# A nanobody interface on an IseA family protein

The binder covers a surface where a short helical stretch, several strands and their connecting loops meet. This surface belongs to a DL-endopeptidase inhibitor IseA family protein from *Pygmaiobacter massiliensis*, and the binder is a 124-residue nanobody. All structures and binding changes described here are computational predictions, not observations.

Target sequence: MALAPLGGINSISDDNIPLPNFLNNDQQKLFLAATRLYTGVGGGGHPGYQPDFSVVITQTVGGVTSNYNLDTAFENYAAFEKAIYATFTKAYGKELLSDVGIKEHDGKLYVVDADRGNIGIGFKRVTYEVVSHSEDQIEFIMRGHYQSDVTKPETTTDYPIRMLKETDGWRFDLFASPAFRS

Starting nanobody: QVQLVESGGGLVQAGGSLRLSCAASRRLLFRYTMAWFRQAPGKEREFVAKISWGVGVTTYGDSVKGRFTISRDKGKNTVYLQMDSLKPEDTAVYYCAAIGLDFLGDGPEDYDYWGQGTQVTVSS

Numbering is sequential along each chain and follows no antibody scheme. Substitutions are always in the binder, and the residues they contact are the target's. Each design is compared with the parent sequence, the best design up to that point.

## CDR1 and CDR3 at the helix and neighboring loops

The first design changes Phe30 to Arg and Gly107 to Arg. Phe30 rests against target Tyr38, Gly42, Leu96 and Asp99, while Gly107 has no stable partner. The binder is predicted to bind better, and this becomes the parent sequence. Arg30 keeps most of the packing, hydrogen-bonds to Tyr92 and forms salt bridges with Glu95 and Asp99. Arg107 only grazes the target, so charge pairing at position 30 is the likelier cause.

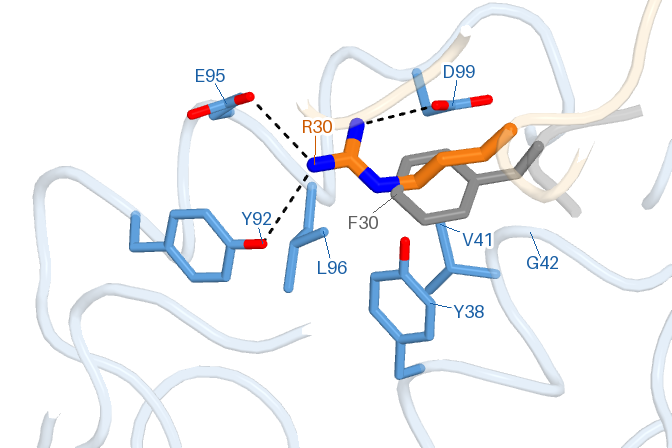
Phe30 to Arg near target Tyr38, Glu95 and Asp99, with the old side chain gray, the new one orange and target residues blue. Dashes in these pictures mark polar contacts in a single prediction; only those that persist from model to model count as bonds in the text.

The next design combines Ile99 to Pro with Tyr113 to Ser. Ile99 makes no lasting contact, whereas Tyr113 hydrogen-bonds to target Asp115 and lies against Gly117. The modelled grip loosens. Pro99 hardly reaches the target, and Ser113 is probably too short to replace the tyrosine's contacts.

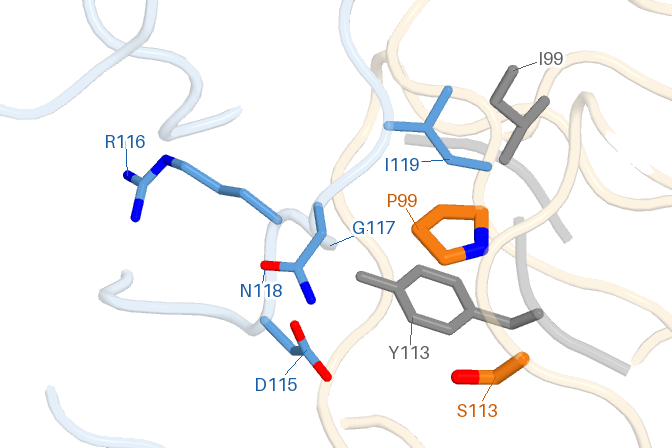
Tyr113 to Ser and Ile99 to Pro beside target Asp115 to Ile119.

Leu29 to Arg, Asp102 to Gln and Tyr113 to Val follow. Leu29 sits against target Gly43, Ala114 and Arg116, Asp102 hydrogen-bonds to Tyr38 and Tyr159, and Tyr113 meets Asp115. In the computed complex, this variant binds less favorably than the parent sequence. Arg29 gains a backbone hydrogen bond with Asp115 and Gln102 preserves the aspartate's contacts, but Val113 has no partner. Losing Tyr113 is again a plausible cost.

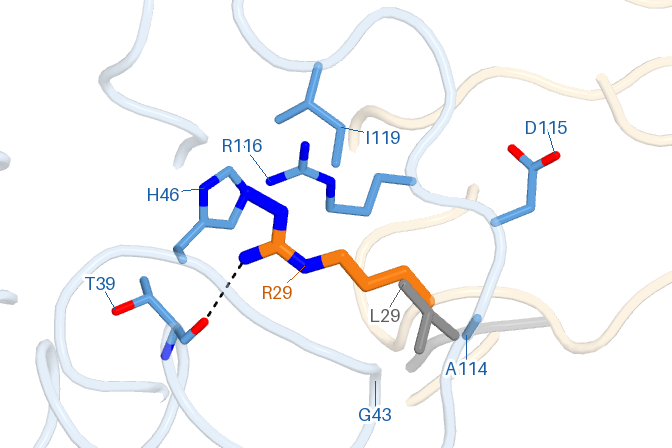
Leu29 to Arg near target Gly43, Asp115 and Arg116.

Another design carries Arg31 to Gly, Val55 to Ala and Leu101 to Asn. Arg31 contacts target Gly42 and Ala179, Val55 skims Tyr38 and Ala176, and Leu101 leans on Ile119 and Ala179. The result is a predicted equivalent of the parent sequence, which is retained. Gly31 and Asn101 make only faint contact, while the Ala55 backbone hydrogen-bonds to Tyr38. A new salt bridge from binder Lys74 to target Asp99 may help offset the lost packing.

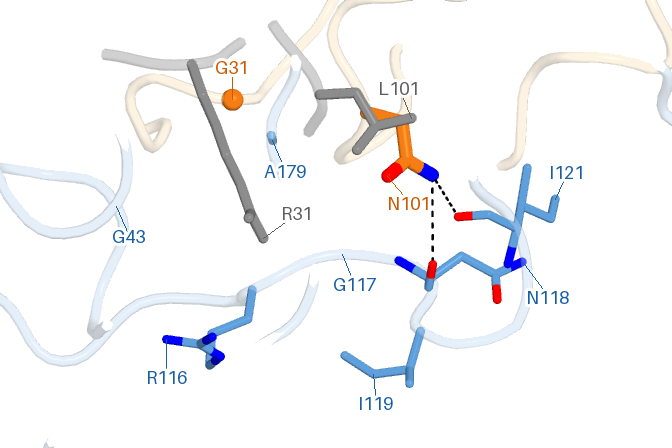
Arg31 to Gly and Leu101 to Asn near target Gly43, Ile119 and Ala179.

## Contacts around target Asp115 and Tyr159

Tyr32 to Lys, Asp102 to His and Gly105 to Tyr are tested together. Tyr32 hydrogen-bonds to the backbone of target Asp115, Asp102 bonds to Tyr38 and Tyr159, and Gly105 brushes Tyr146. Predicted binding is far worse. The variant finds no reliable placement on the target, so there are no contacts to explain the loss.

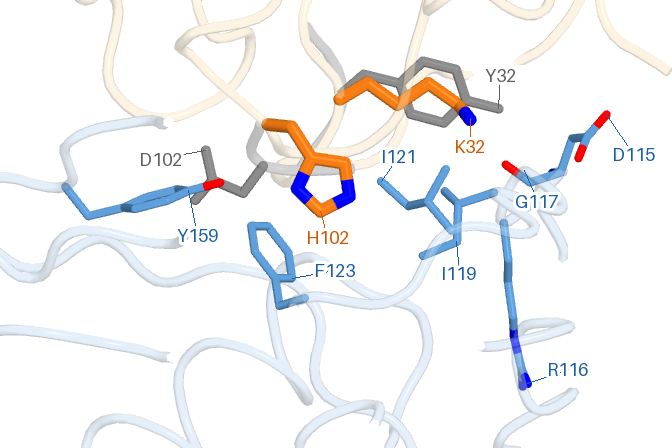
Asp102 to His and Tyr32 to Lys, overlaid on the parent's pose near target Asp115 and Tyr159.

The following design pairs Arg31 to Tyr with Tyr32 to Asp. Arg31 lies against target Gly42 and Ala179, and Tyr32 against Asp115. The computed hold weakens. Tyr31 packs broadly, from Tyr38 and Thr39 to Pro178 and Ala179, but Asp32 loses contact. A short acidic side chain probably fits poorly beside the negatively charged Asp115.

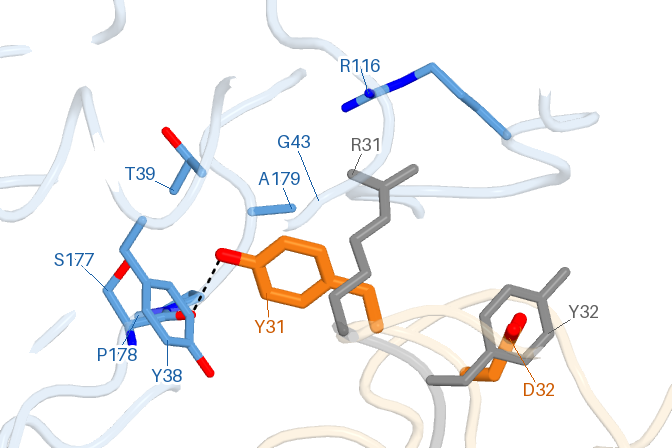
Arg31 to Tyr and Tyr32 to Asp near target Tyr38, Arg116 and Ala179.

Next come Leu29 to Gly, Val55 to Met and Leu101 to Tyr. Leu29 touches target Gly43, Ala114 and Arg116, Val55 is only loosely engaged, and Leu101 contacts Ile119 and Ala179. The modelled complex is more favorable, and all three substitutions enter the parent sequence. Gly29 forms a backbone hydrogen bond with Asp115, the longer Met55 reaches Tyr159 and Ala176, and Tyr101 rests on Ile121. Binder Arg27 also adds bonds to target Ser66 and Asp115. Closer CDR1 pairing and added nonpolar contact may both contribute.

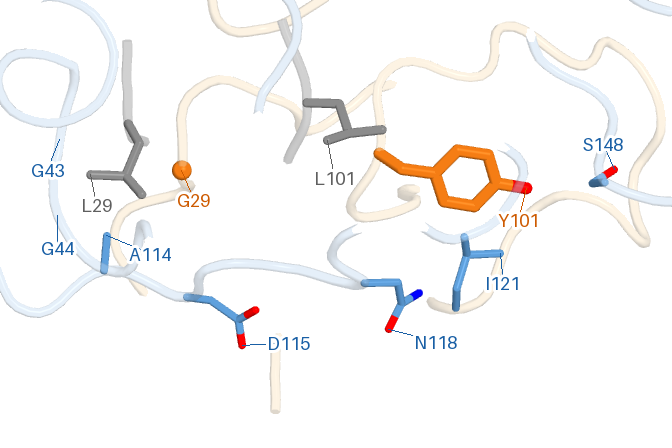
Leu29 to Gly and Leu101 to Tyr near target Ala114, Asp115 and Ile121.

A further design introduces Arg30 to His, Tyr32 to Lys and Gly100 to Asp. Arg30 now contacts target Tyr38 and Gly42, Tyr32 bonds to Asp115 and covers Arg116 and Gly117, and Gly100 grazes the same loop. Predicted binding is about equal, and the parent sequence stays. His30 still meets Tyr38, and Lys32 forms a salt bridge with Asp115, plausibly standing in for tyrosine. Asp100 gains a backbone bond with Asn118 but brings a like charge close to Asp115.

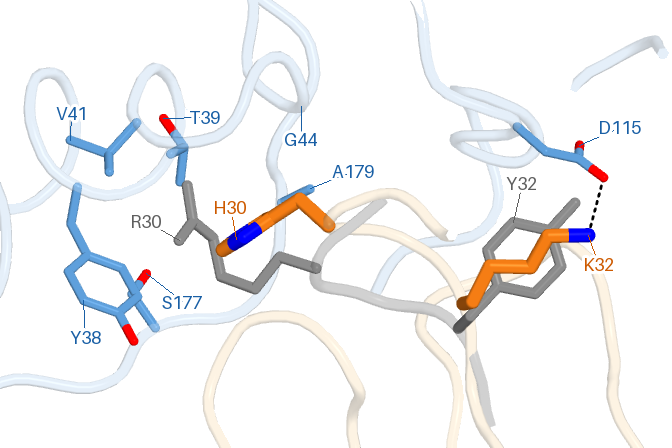
Arg30 to His and Tyr32 to Lys near target Tyr38 and Asp115.

Gly29 to Asn, Arg31 to Ile and Tyr32 to Gly then alter CDR1 alone. Gly29 and Tyr32 bond to target Asp115, and Arg31 bonds to the Arg116 backbone and touches Ala179. This variant is predicted to bind worse. Asn29 keeps the backbone bond and Ile31 packs against Thr39 and Ala179, but Gly32 touches nothing consistently and the binder shifts. The missing ring may leave CDR1 less firmly seated.

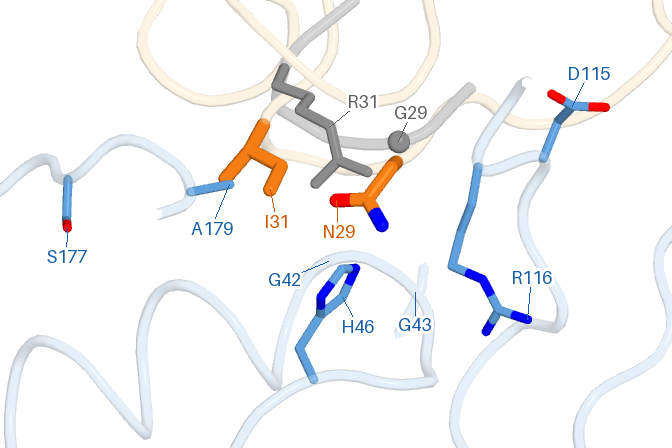
Arg31 to Ile and Gly29 to Asn near target Asp115, Arg116 and Ala179.

## The strands and the loops beside them

Tyr32 to Asp, Met55 to Gln and Phe103 to Gly span all three CDRs. The original residues contact target Asp115, Tyr159 with Ala176, and Tyr146, respectively. The predicted grip loosens sharply. Gln55 hydrogen-bonds to the Phe175 backbone and Gly103 bonds to Thr157 and Tyr159, while Asp32 scarcely reaches its loop. These polar contacts apparently cannot make up for the lost aromatic and methionine packing.

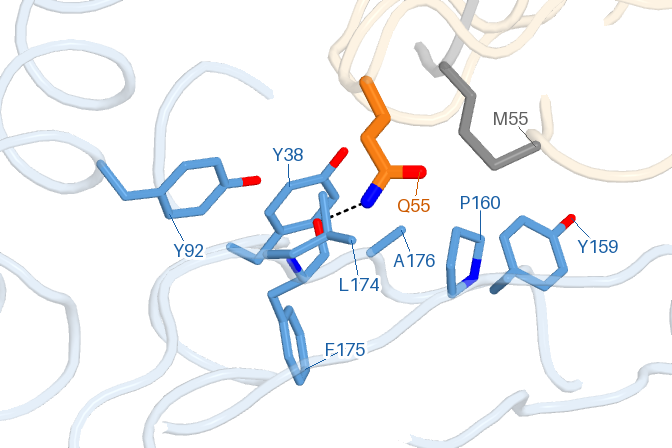
Met55 to Gln near target Tyr159, Phe175 and Ala176.

The next pair is Leu28 to Val and Asp102 to Pro. Leu28 skims target Ala114 and Asp115, and Asp102 now hydrogen-bonds to Tyr146 and Tyr159. The computed complex is less favorable. Val28 is as peripheral as leucine, while Pro102 packs against Tyr159 and Ala179 without hydrogen bonding. The loss of those bonds is the likelier cost.

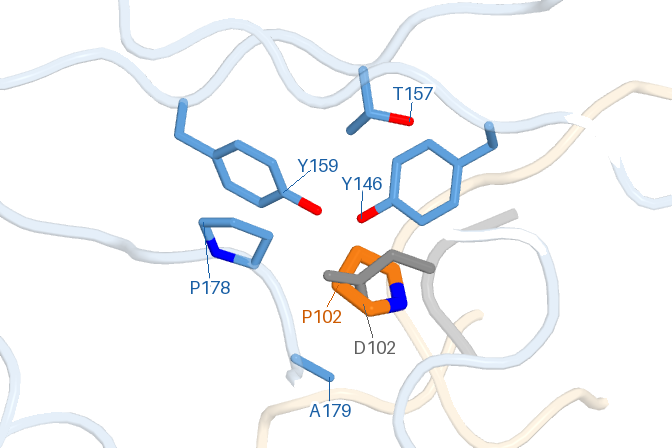
Asp102 to Pro near target Tyr146, Tyr159 and Ala179.

Leu28 to Lys, Tyr32 to Phe and Asp112 to Pro come together. Leu28 makes little contact, Tyr32 hydrogen-bonds to target Asp115, and Asp112 to Asn118. Relative to the parent sequence, this is a much poorer predicted binder. The pose moves, Lys28 stays marginal, Phe32 disengages, and Pro112 merely rests on Asn118. The tyrosine hydroxyl may matter, although proline could also distort CDR3.

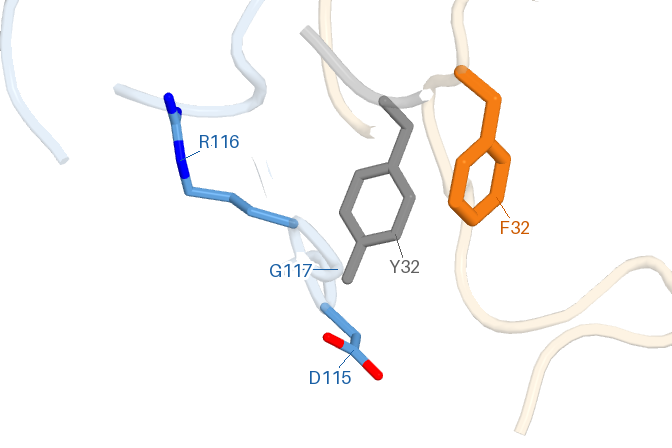
Tyr32 to Phe beside target Asp115, Arg116 and Gly117.

Another design joins Leu28 to Gly with Phe103 to Pro. Leu28 lies at the edge of the interface, and Phe103 packs against target Tyr146. The variant is expected to bind far worse, and no dependable pose emerges. Both substitutions change backbone flexibility and could reshape their loops, but no contacts are available to confirm this.

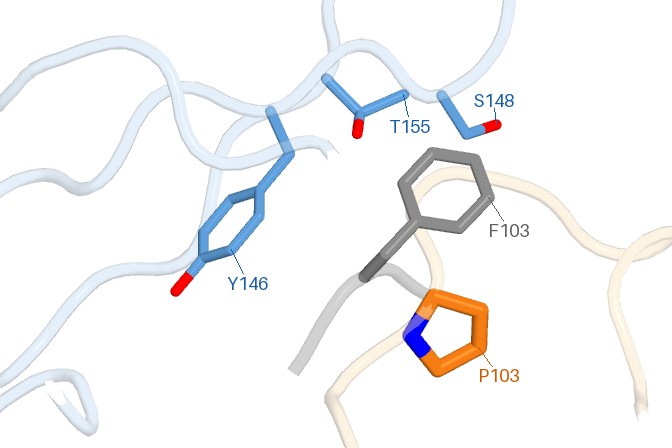
Phe103 to Pro, overlaid on the parent's pose near target Tyr146, Ser148 and Thr155.

## The flanks of the Asp115 loop

Arg26 to Lys accompanies Tyr101 to Gln. Arg26 forms salt bridges with target Asp113 and Asp115, and Tyr101 rests on Ile121. The modelled grip neither tightens nor loosens, so the parent sequence is kept. Lys26 only brushes the aspartates, and Gln101 lies against Asn118. The salt bridges may add little, or the retained positive charge may suffice.

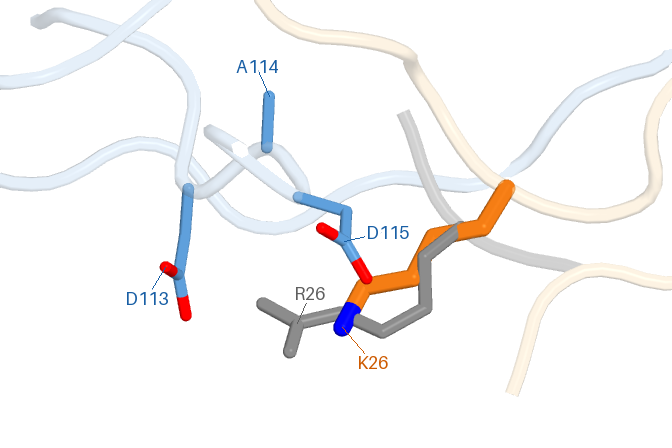
Arg26 to Lys beside target Asp113, Ala114 and Asp115.

Arg27 to His, Arg31 to Asn and Tyr32 to Ser follow. Arg27 hydrogen-bonds to target Ser66 and the backbones of Val61, Val64 and Asp115, and packs against Val64, Val100, Val112 and Ala114. Arg31 contacts Arg116 and Ala179, and Tyr32 holds Asp115. Computed binding is less favorable. His27 keeps only its contacts with Val112, Ala114 and Asp115, Asn31 bonds to the Ser177 backbone, and Ser32 barely reaches Asp115. Shorter side chains at 27 and 32 probably both cost contact.

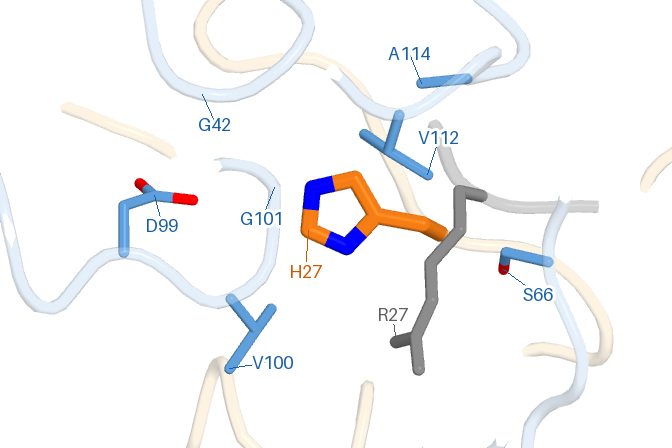
Arg27 to His near target Ser66, Val100, Val112 and Ala114.

Arg30 to Gly is combined with Tyr101 to Leu and Leu104 to Gln. Arg30 contacts target Tyr38 and Gly42, Tyr101 touches Ile121, and Leu104 grazes Thr157. This design is a better predicted binder and becomes the parent sequence. Gly30 forms backbone hydrogen bonds with Gly42 and Gly43, Leu101 packs against Asn118 and Ile121, and Gln104 has no stable partner. Glycine may let CDR1 approach the helix more closely, although its effect is not isolated.

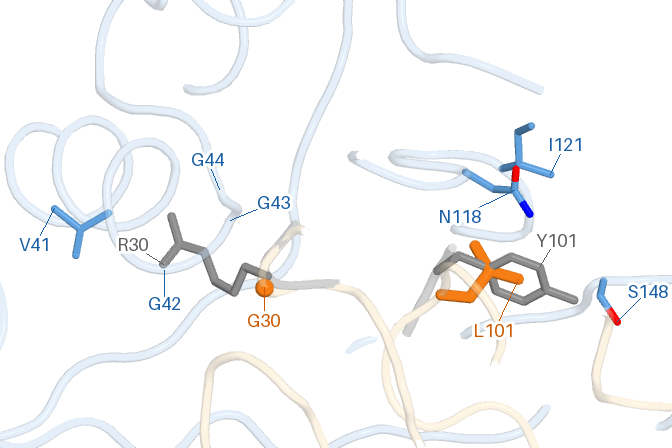
Arg30 to Gly and Tyr101 to Leu near target Gly42, Gly43, Asn118 and Ile121.

## The complete interface

This last design is the best overall, with far better predicted binding than the start and a moderately confident interface. It differs from the start at Gly29, Gly30, Met55, Gln104 and Arg107, with position 101 back at leucine.

Final nanobody: QVQLVESGGGLVQAGGSLRLSCAASRRLGGRYTMAWFRQAPGKEREFVAKISWGMGVTTYGDSVKGRFTISRDKGKNTVYLQMDSLKPEDTAVYYCAAIGLDFQGDRPEDYDYWGQGTQVTVSS

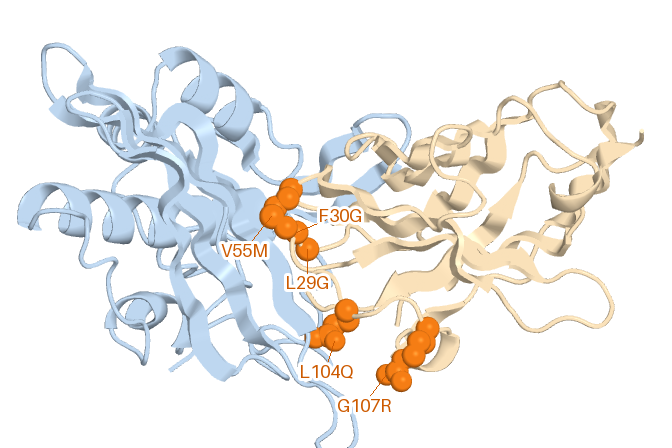
The final complex, with the target pale blue, the binder pale orange and side chains that differ from the start as orange spheres.

The predictions favor a CDR1 that lies close against target Asp115 and the Gly42–Gly43 end of the helix. Glycines at binder positions 29 and 30 suit this backbone pairing, and the long Arg27 reaches target Val61, Val64 and Ser66. Position 32 favors a side chain that can reach and bond to Asp115: tyrosine, or lysine in one design. Elsewhere, the predictions favor Met55 against target Tyr159 and Ala176, a hydrogen-bonding Asp102 beside Tyr159, and leucine or tyrosine at 101 against Ile121. Positions 26, 31 and 101 appear relatively tolerant.

The predictions disfavor short, acidic or purely nonpolar residues at binder position 32, replacement of Phe103 or Tyr113, and prolines in CDR3. Every design changes several residues at once, so each of these preferences remains an inference.